Changing a minibinder against a YubB ferredoxin-like protein

The target was a YubB ferredoxin-like domain-containing protein from Rodentibacter, or possibly one domain of it: MPNWCQNVLIIECFDEQRALFCKKLFSLDERGQYYLDFGQLVPMPEALLKTTSTFNEHYKLLQMNVHKRFSAKLIKQFIKKCEQKRIRWLAKQCHWTIEHFVYWLEKRPNEQRILNFDVALAKQYVENLTQYGATDWYQWSLANWGCKWNANTDNCFVDIDDGRGIVCEFDTPWSPPEEWFATLCETFSNYQMRLAYFEPGMWFAGELISDTQGGYSSNWIDDSEMKTFILREFHWGFTEEEE

The starting design was a 72-residue minibinder: ELTEHMLRVLAMLEEMEEEMYEDLEKSSGDDDDGDDDDDDNDERIEQFQALFNFFMRMFRRNQEREEREEEE

Here is the predicted structure of the unmutated complex.
């Protein structure tokens, strides 16, 4: 269960361009209600949706010059510690290049299981990097949205007719969706937009503010100002305000 | 340029990174309860990657802005 980062997005838009914002920000549920959908502005390639995500970096071995020797240094980097001596011995006895090792491993499902090294997945990751700039859905989300998941709709609130403009409240895992907000500012470059964020588990808060020229600035909130900021920008403060 | 708060964030990230590597060393050598440990380790990696990316981008932007403001 991640620490949920709370976000409040306000877009100062009061004209007919609201329809375009709604198209690029929101999807409709079964009842016709808007919810925030990062994919409308920054769509994940369909081919990545079904990818397996891992934290090992075995694909990087396949990106190297495969005619190079599968050296002790590479074995230390890419092979789990308890198997390194055995693989080093094999590589020395057989005079392995990287290509030799990968071919040997590809033909041996038992060794792939023992080493936790899926050759087919590593090859897929290399292809995905070439085609989409990311190995899998998780790495793509981090690079293109700035967070693991699309906006959490369980606590999502959307009001397109607020007196401040379009207002959207939503949660993201761990941190705000900075890359998505960057794309929003780039796409709607002449609108004032602000994303206020607060993560209570790690106790940080701040705001991202469009510069109306396609970029944005980032303002970190000092600890001494946190309570005032939270009270002003988030529902939290109202439950603790009576003293 | 490095405020007291940036130093706190950097210390937090360093501590998280150390905890992440410690967990990875455990999973590489022992798998008695690896299923549960793998899930917890995955969340620590995810948290570190999210916070590292976010704060490092923030630090870079602040440095670039300060450099532009110092130009004549």
């Amino acid at each position: 269960m991640p620490n949920w980062c709370q976000n409040v997005l306000i877009i100062e838009c009061f004209d007919e361009q609201r329809a375009l914002f709604c198209k690029k920000l929101f999807s409709l549920d079964e009842r016709g209600q808007y919810y925030l959908d990062f994919g409308q502005l920054v769509p994940m390639p369909e081919a990545l949706l079904k990818t397996t995500s891992t934290f090992n970096e075995h694909y990087k071995l396949l990106q190297m010059n495969v005619h190079k020797r599968f050296s002790a240094k590479l074995i230390k980097q890419f092979i789990k510690k308890c198997e390194q001596k055995r693989i080093r011995w094999l590589a020395k006895q057989c005079h392995w290049t990287i290509e030799h090792f990968v071919y040997w491993l590809e033909k041996r499902p038992n060794e792939q299981r023992i080493l936790n090294f899926d050759v087919a997945l590593a090859k897929q990751y290399v292809e995905n990097l070439t085609q989409y700039g990311a190995t899998d859905w998780y790495q793509w989300s981090l690079a293109n949205w700035g967070c693991k998941w699309n906006a959490n709709t369980d606590n999502c609130f959307v009001d397109i007719d607020d007196g401040r403009g379009i207002v959207c409240e939503f949660d993201t895992p761990w941190s705000p969706p900075e890359e998505w907000f960057a794309t929003l500012c780039e796409t709607f470059s002449n609108y004032q937009m602000r994303l206020a964020y607060f993560e209570p588990g790690m106790w940080f808060a701040g705001e991202l503010i469009s510069d109306t020229q396609g970029g944005y600035s980032s303002n970190w909130i000092d600890d001494s100002e946190m309570k005032t900021f939270i009270l002003r920008e988030f529902h939290w403060g109202f439950t603790e305000e009576e003293e | 340029e490095l405020t007291e708060h940036m130093l706190r964030v950097l210390a937090m990230l360093e501590e998280m990174e150390e905890e992440m590597y410690e967990d990875l060393e455990k999973s590489s050598g022992d798998d008695d309860d690896g299923d549960d440990d793998d899930d917890d380790n995955d969340e620590r990696i995810e948290q570190f990657q999210a916070l590292f990316n976010f704060f490092m981008r923030m630090f870079r932007r602040n440095q670039e802005r300060e450099e532009r403001e110092e130009e004549e």

The site included the target's loop around W174, flanked by Y138 and K148, a hydrophobic patch of M202, F204 and W220, and the acidic pair E178 and E179. The binder laid its second helix across this surface, with its first helix near the target's W220. Every structure and binding outcome here was predicted by a model, and none was measured.

We began with I45K, in the binder's second helix, where isoleucine lay against the target's F55. Following this change, the binder was predicted to bind about as strongly as before, so the starting design remained the running best. Lysine still reached that ring, presumably using the hydrocarbon part of its side chain.

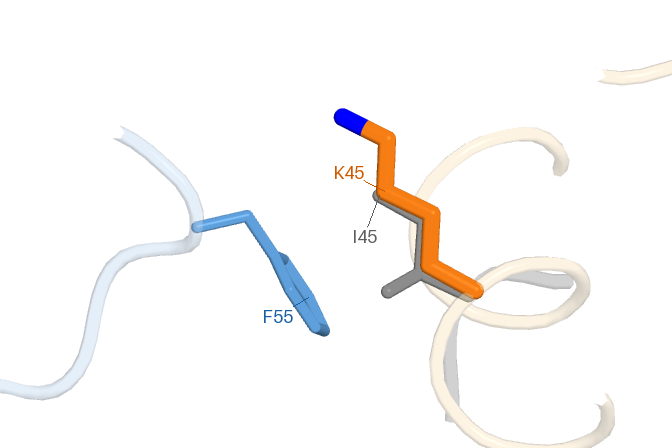
I45K beside the target's F55, with the old side chain in gray, the new one in orange and target residues in blue. Dashes in these pictures mark polar contacts in a single prediction; the text goes by what most predictions agree on, which may be fewer bonds.

Next came L51N, at a leucine that rested on the target's M202 and F204. From what the model said, this greatly diminished binding, and it was dropped. No reliable pose emerged. Asparagine, small and polar, was probably a poor cover for that hydrophobic patch.

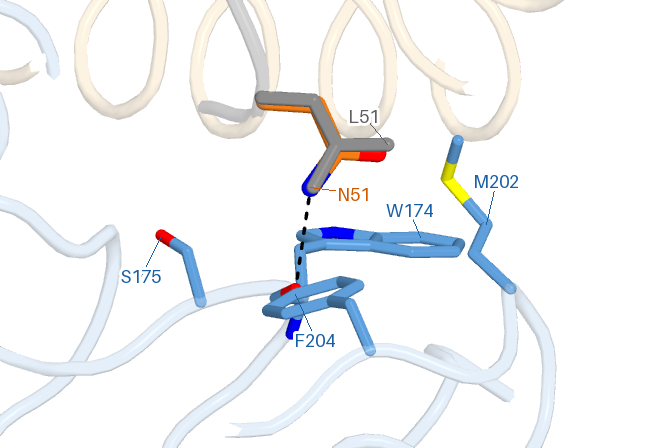
L51N with the target's W174, M202 and F204.

A50Q replaced an alanine that touched the target's W174. The prediction placed it above the running best, and it was carried forward. Glutamine added contact with the target's L142, G146 and C147, and hydrogen-bonded to S175 and the backbone of K148 and P173. Its amide apparently satisfied polar groups that alanine could not reach.

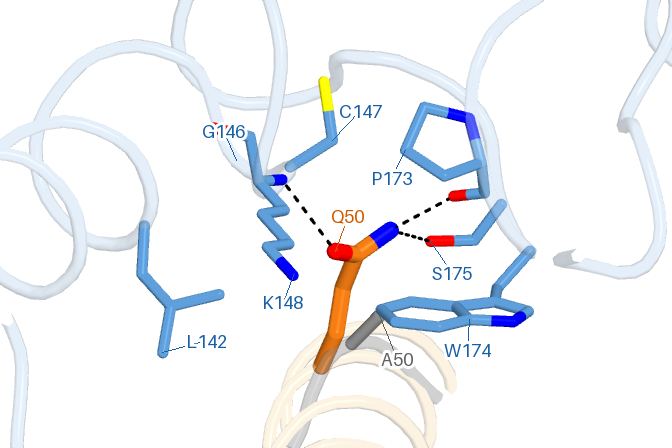
A50Q with the target's L142, K148, P173, W174 and S175.

F54Y added a hydroxyl to a ring that sat against the target's S175, P176, E178 and Y197. For this variant, predicted affinity declined sharply, and it was set aside. The model could not place the binder with confidence. The ring may have fitted too snugly to accept an extra polar group.

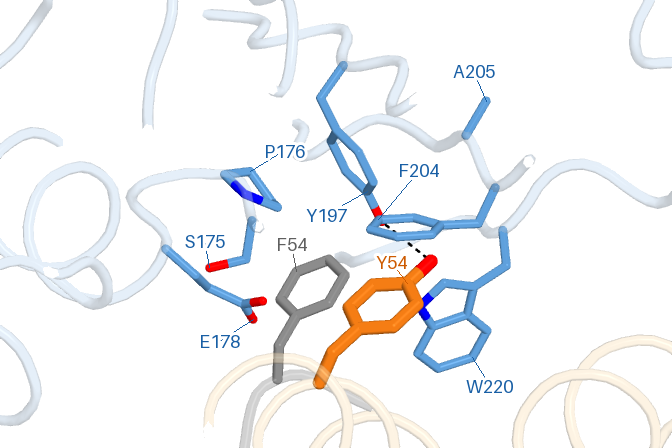
F54Y with the target's S175, P176, E178 and Y197.

I45V shortened the isoleucine next to the target's F55. With it, modelled binding was about as strong as before, and the running best stood. Valine kept the contact, suggesting that the exact side chain mattered little here.

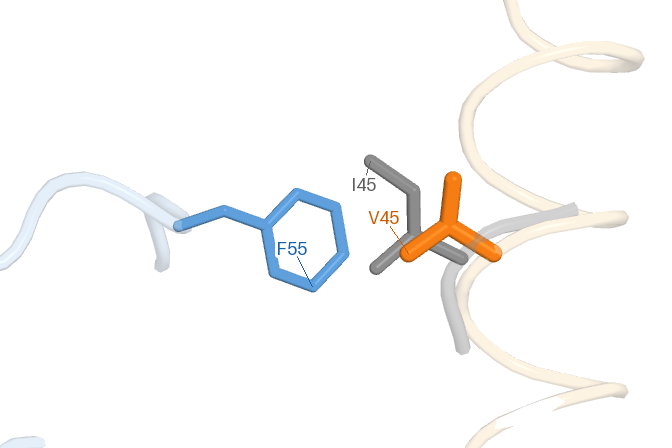
I45V beside the target's F55.

L51Y enlarged the leucine that by now touched the target's W174, M202 and F204. According to the model, it likely had little effect on binding, so leucine stayed. Tyrosine retained those contacts and hydrogen-bonded to the target's N3 and E199, without a net benefit. Given the asparagine result, the position seemed to need a sizeable nonpolar surface, while tolerating a polar tip.

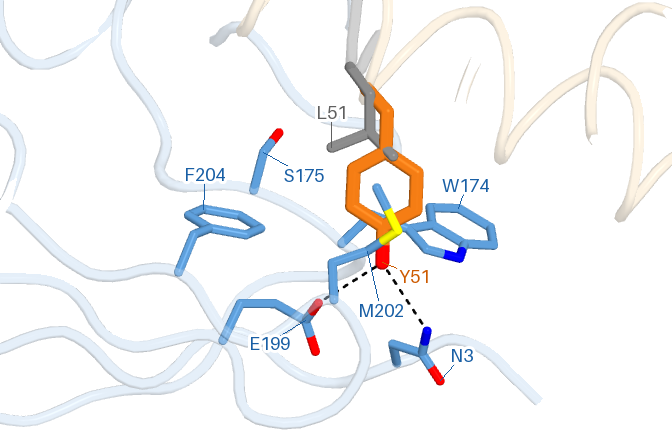
L51Y with the target's N3, W174, E199, M202 and F204.

Q50M exchanged the glutamine that hydrogen-bonded to the target's K148, P173 and S175. The calculation put this variant far below the running best, and glutamine was retained. There was no trustworthy pose to inspect. Since alanine had been tolerated, lost bonds were probably only part of the problem: methionine would also push bulk against polar groups it could not satisfy.

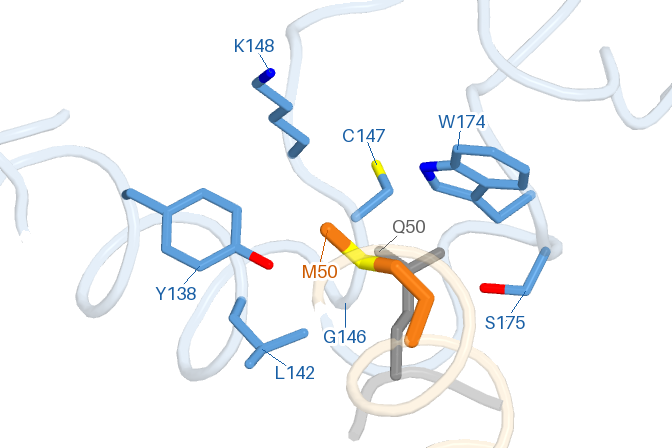
Q50M with the target's L142, K148, W174 and S175.

R8K took us to the binder's first helix. The arginine lay on the target's W203, hydrogen-bonded to the backbone of M202 and W203, and formed a salt bridge with D223. Computed affinity held roughly steady, and the change was not adopted. Lysine made no lasting contact with the target, so the arginine's interactions may have been worth less than they looked.

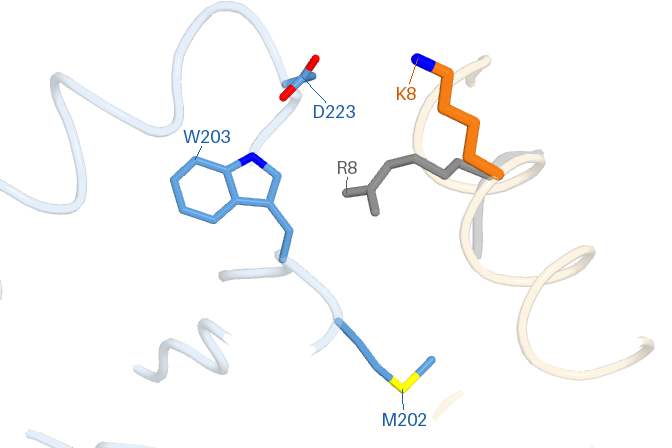
R8K with the target's M202, W203 and D223.

E46F/F54S made two changes together. The glutamate touched the target's F55, Y138 and W174 and formed a salt bridge with K148, while the phenylalanine was the ring beside the target's P176 and Y197. Following these changes, the binder was predicted to bind much more weakly, and both were discarded. No dependable pose was found. Removing the ring could have left a cavity, and new bulk at 46 could have crowded its neighbours, but neither change was tested alone.

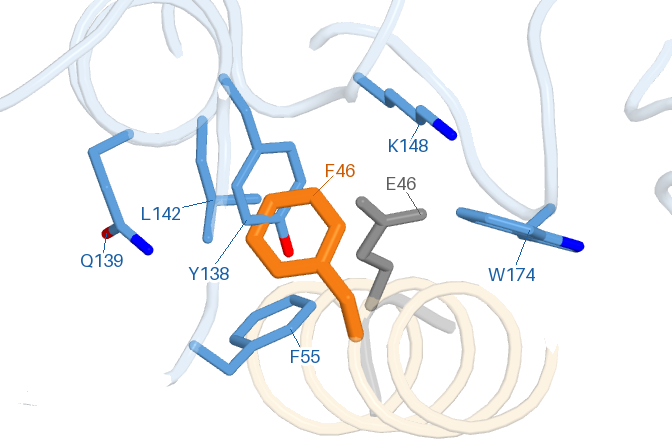
E46F, with the variant laid onto the earlier design's pose, beside the target's F55, Y138, K148 and W174.

M58Q replaced a methionine lying against the target's S218 and W220. From what the model said, it likely enhanced binding, and it joined A50Q in the running best. Glutamine kept the W220 contact, while the binder's F54 gained contact with the target's F204, and the binder's F55 with M202. A polar end may have suited the nearby serine and glutamate of the target, but the contacts offered no clear explanation.

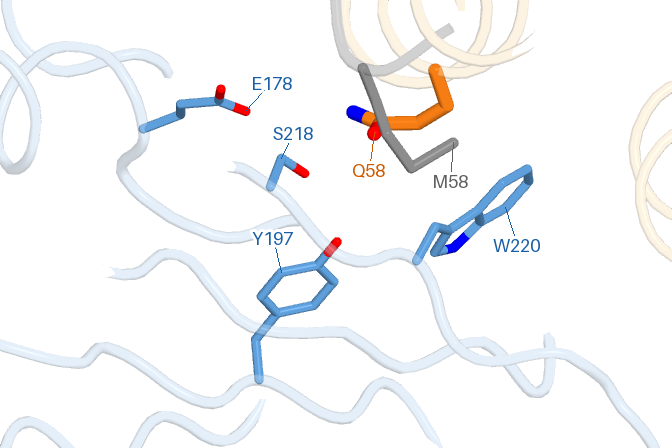
M58Q with the target's E178, Y197, S218 and W220.

H5S/D42N changed both helices. The histidine touched the target's W220, D222 and D223 and hydrogen-bonded to D222, while the aspartate lay against the target's F55. The prediction ranked the pair above the running best, and both were kept. Serine hydrogen-bonded to W220 and D222, with a further bond to D222 from its own backbone, and asparagine preserved the F55 contact. The binder's Q58 also gained a hydrogen bond to the target's E178. A smaller residue may have let the first helix settle closer, though the credit could not be divided between the changes.

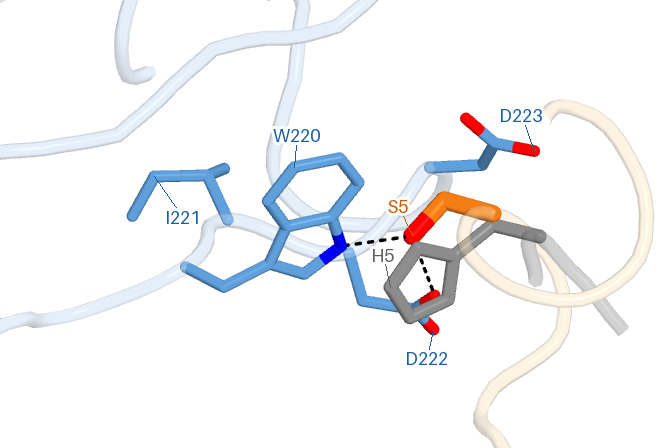
H5S with the target's W220, I221, D222 and D223.

N42I put a hydrophobic side chain in place of the new asparagine beside the target's F55. For this variant, expected affinity hardly moved, so asparagine remained. Isoleucine touched the same ring, suggesting that extra hydrophobicity bought little at this edge.

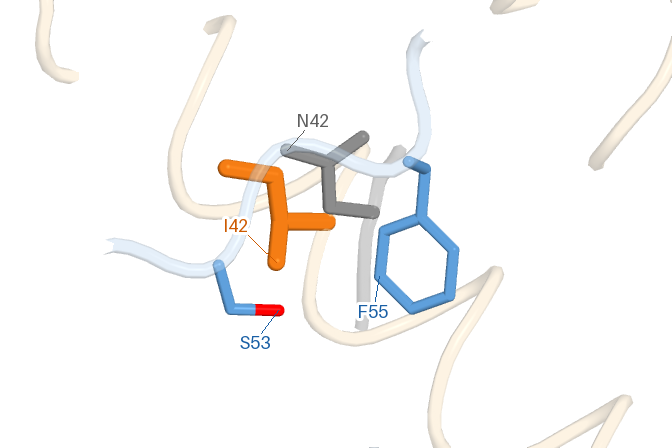
N42I with the target's S53 and F55.

M12K introduced a charge in the first helix, where methionine met the target's M202. Afterwards, the binder was predicted to bind about as strongly as before, and the running best was unchanged. Lysine also lay against M202, perhaps leaving its charged end in solvent.

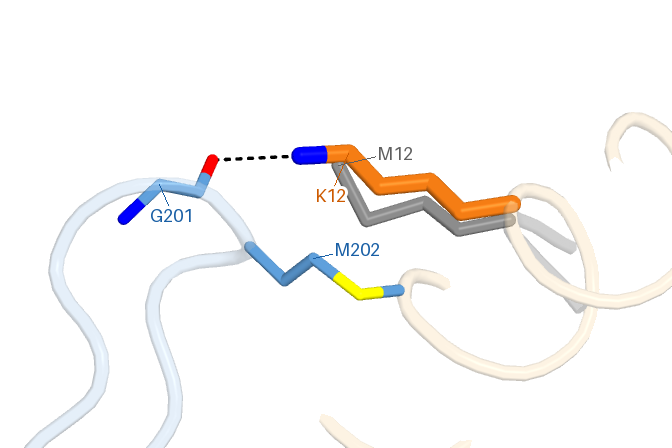
M12K with the target's G201 and M202.

I45K was then tried on the current running best, where the isoleucine still touched the target's F55. The model indicated little effect on binding, and it was not taken up. Lysine again held the contact, in keeping with a permissive position.

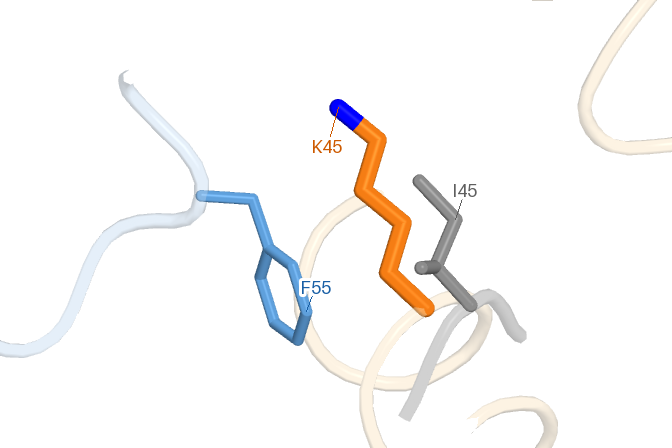
I45K beside the target's F55.

E46Q removed the charge from the glutamate that paired with the target's K148 and touched F55, Y138 and W174. The calculation placed it about level with the running best, so glutamate stayed. Glutamine exchanged the salt bridge for a hydrogen bond to K148 and remained against Y138 and W174. The charge itself therefore seemed dispensable.

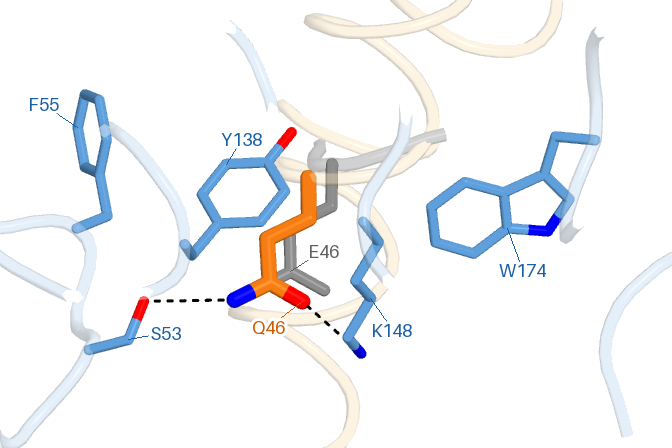
E46Q with the target's F55, Y138, K148 and W174.

The best design overall carried H5S/D42N/A50Q/M58Q. It was predicted to bind far better than the start, with a confidently modelled interface, and its sequence was: ELTESMLRVLAMLEEMEEEMYEDLEKSSGDDDDGDDDDDDNNERIEQFQQLFNFFMRQFRRNQEREEREEEE

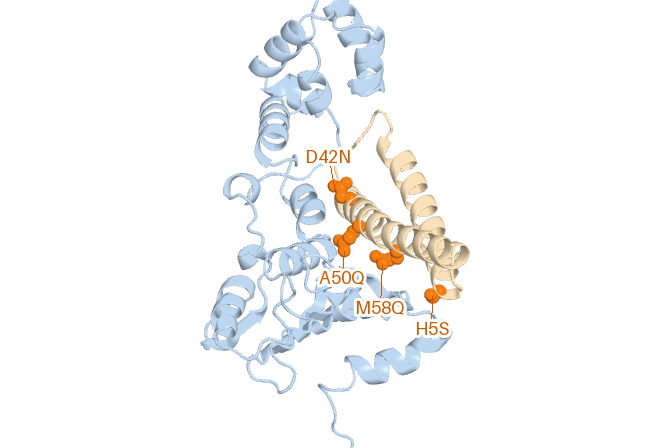
The whole final complex, with the target in pale blue, the binder in pale orange and side chains that differ from the start as orange spheres.

So what did this target want? The predictions favored an interface built on the middle of the binder's second helix. There they preferred glutamine at 50, bonding into the target's loops, leucine or tyrosine at 51 over the hydrophobic patch, and phenylalanine at 54. Glutamine was preferred to methionine at 58, and either glutamate or glutamine served at 46, facing the target's K148. Serine at 5 and asparagine at 42 were favored as a pair.

The binder's F55 covered the target's hydrophobic patch, and its R57 and R61 paired with the target's glutamates, but these were never varied. Binder positions 8, 12, 42 and 45 tolerated the single changes tried. What the predictions advised against was methionine at 50, asparagine at 51, tyrosine at 54, and the combination E46F/F54S.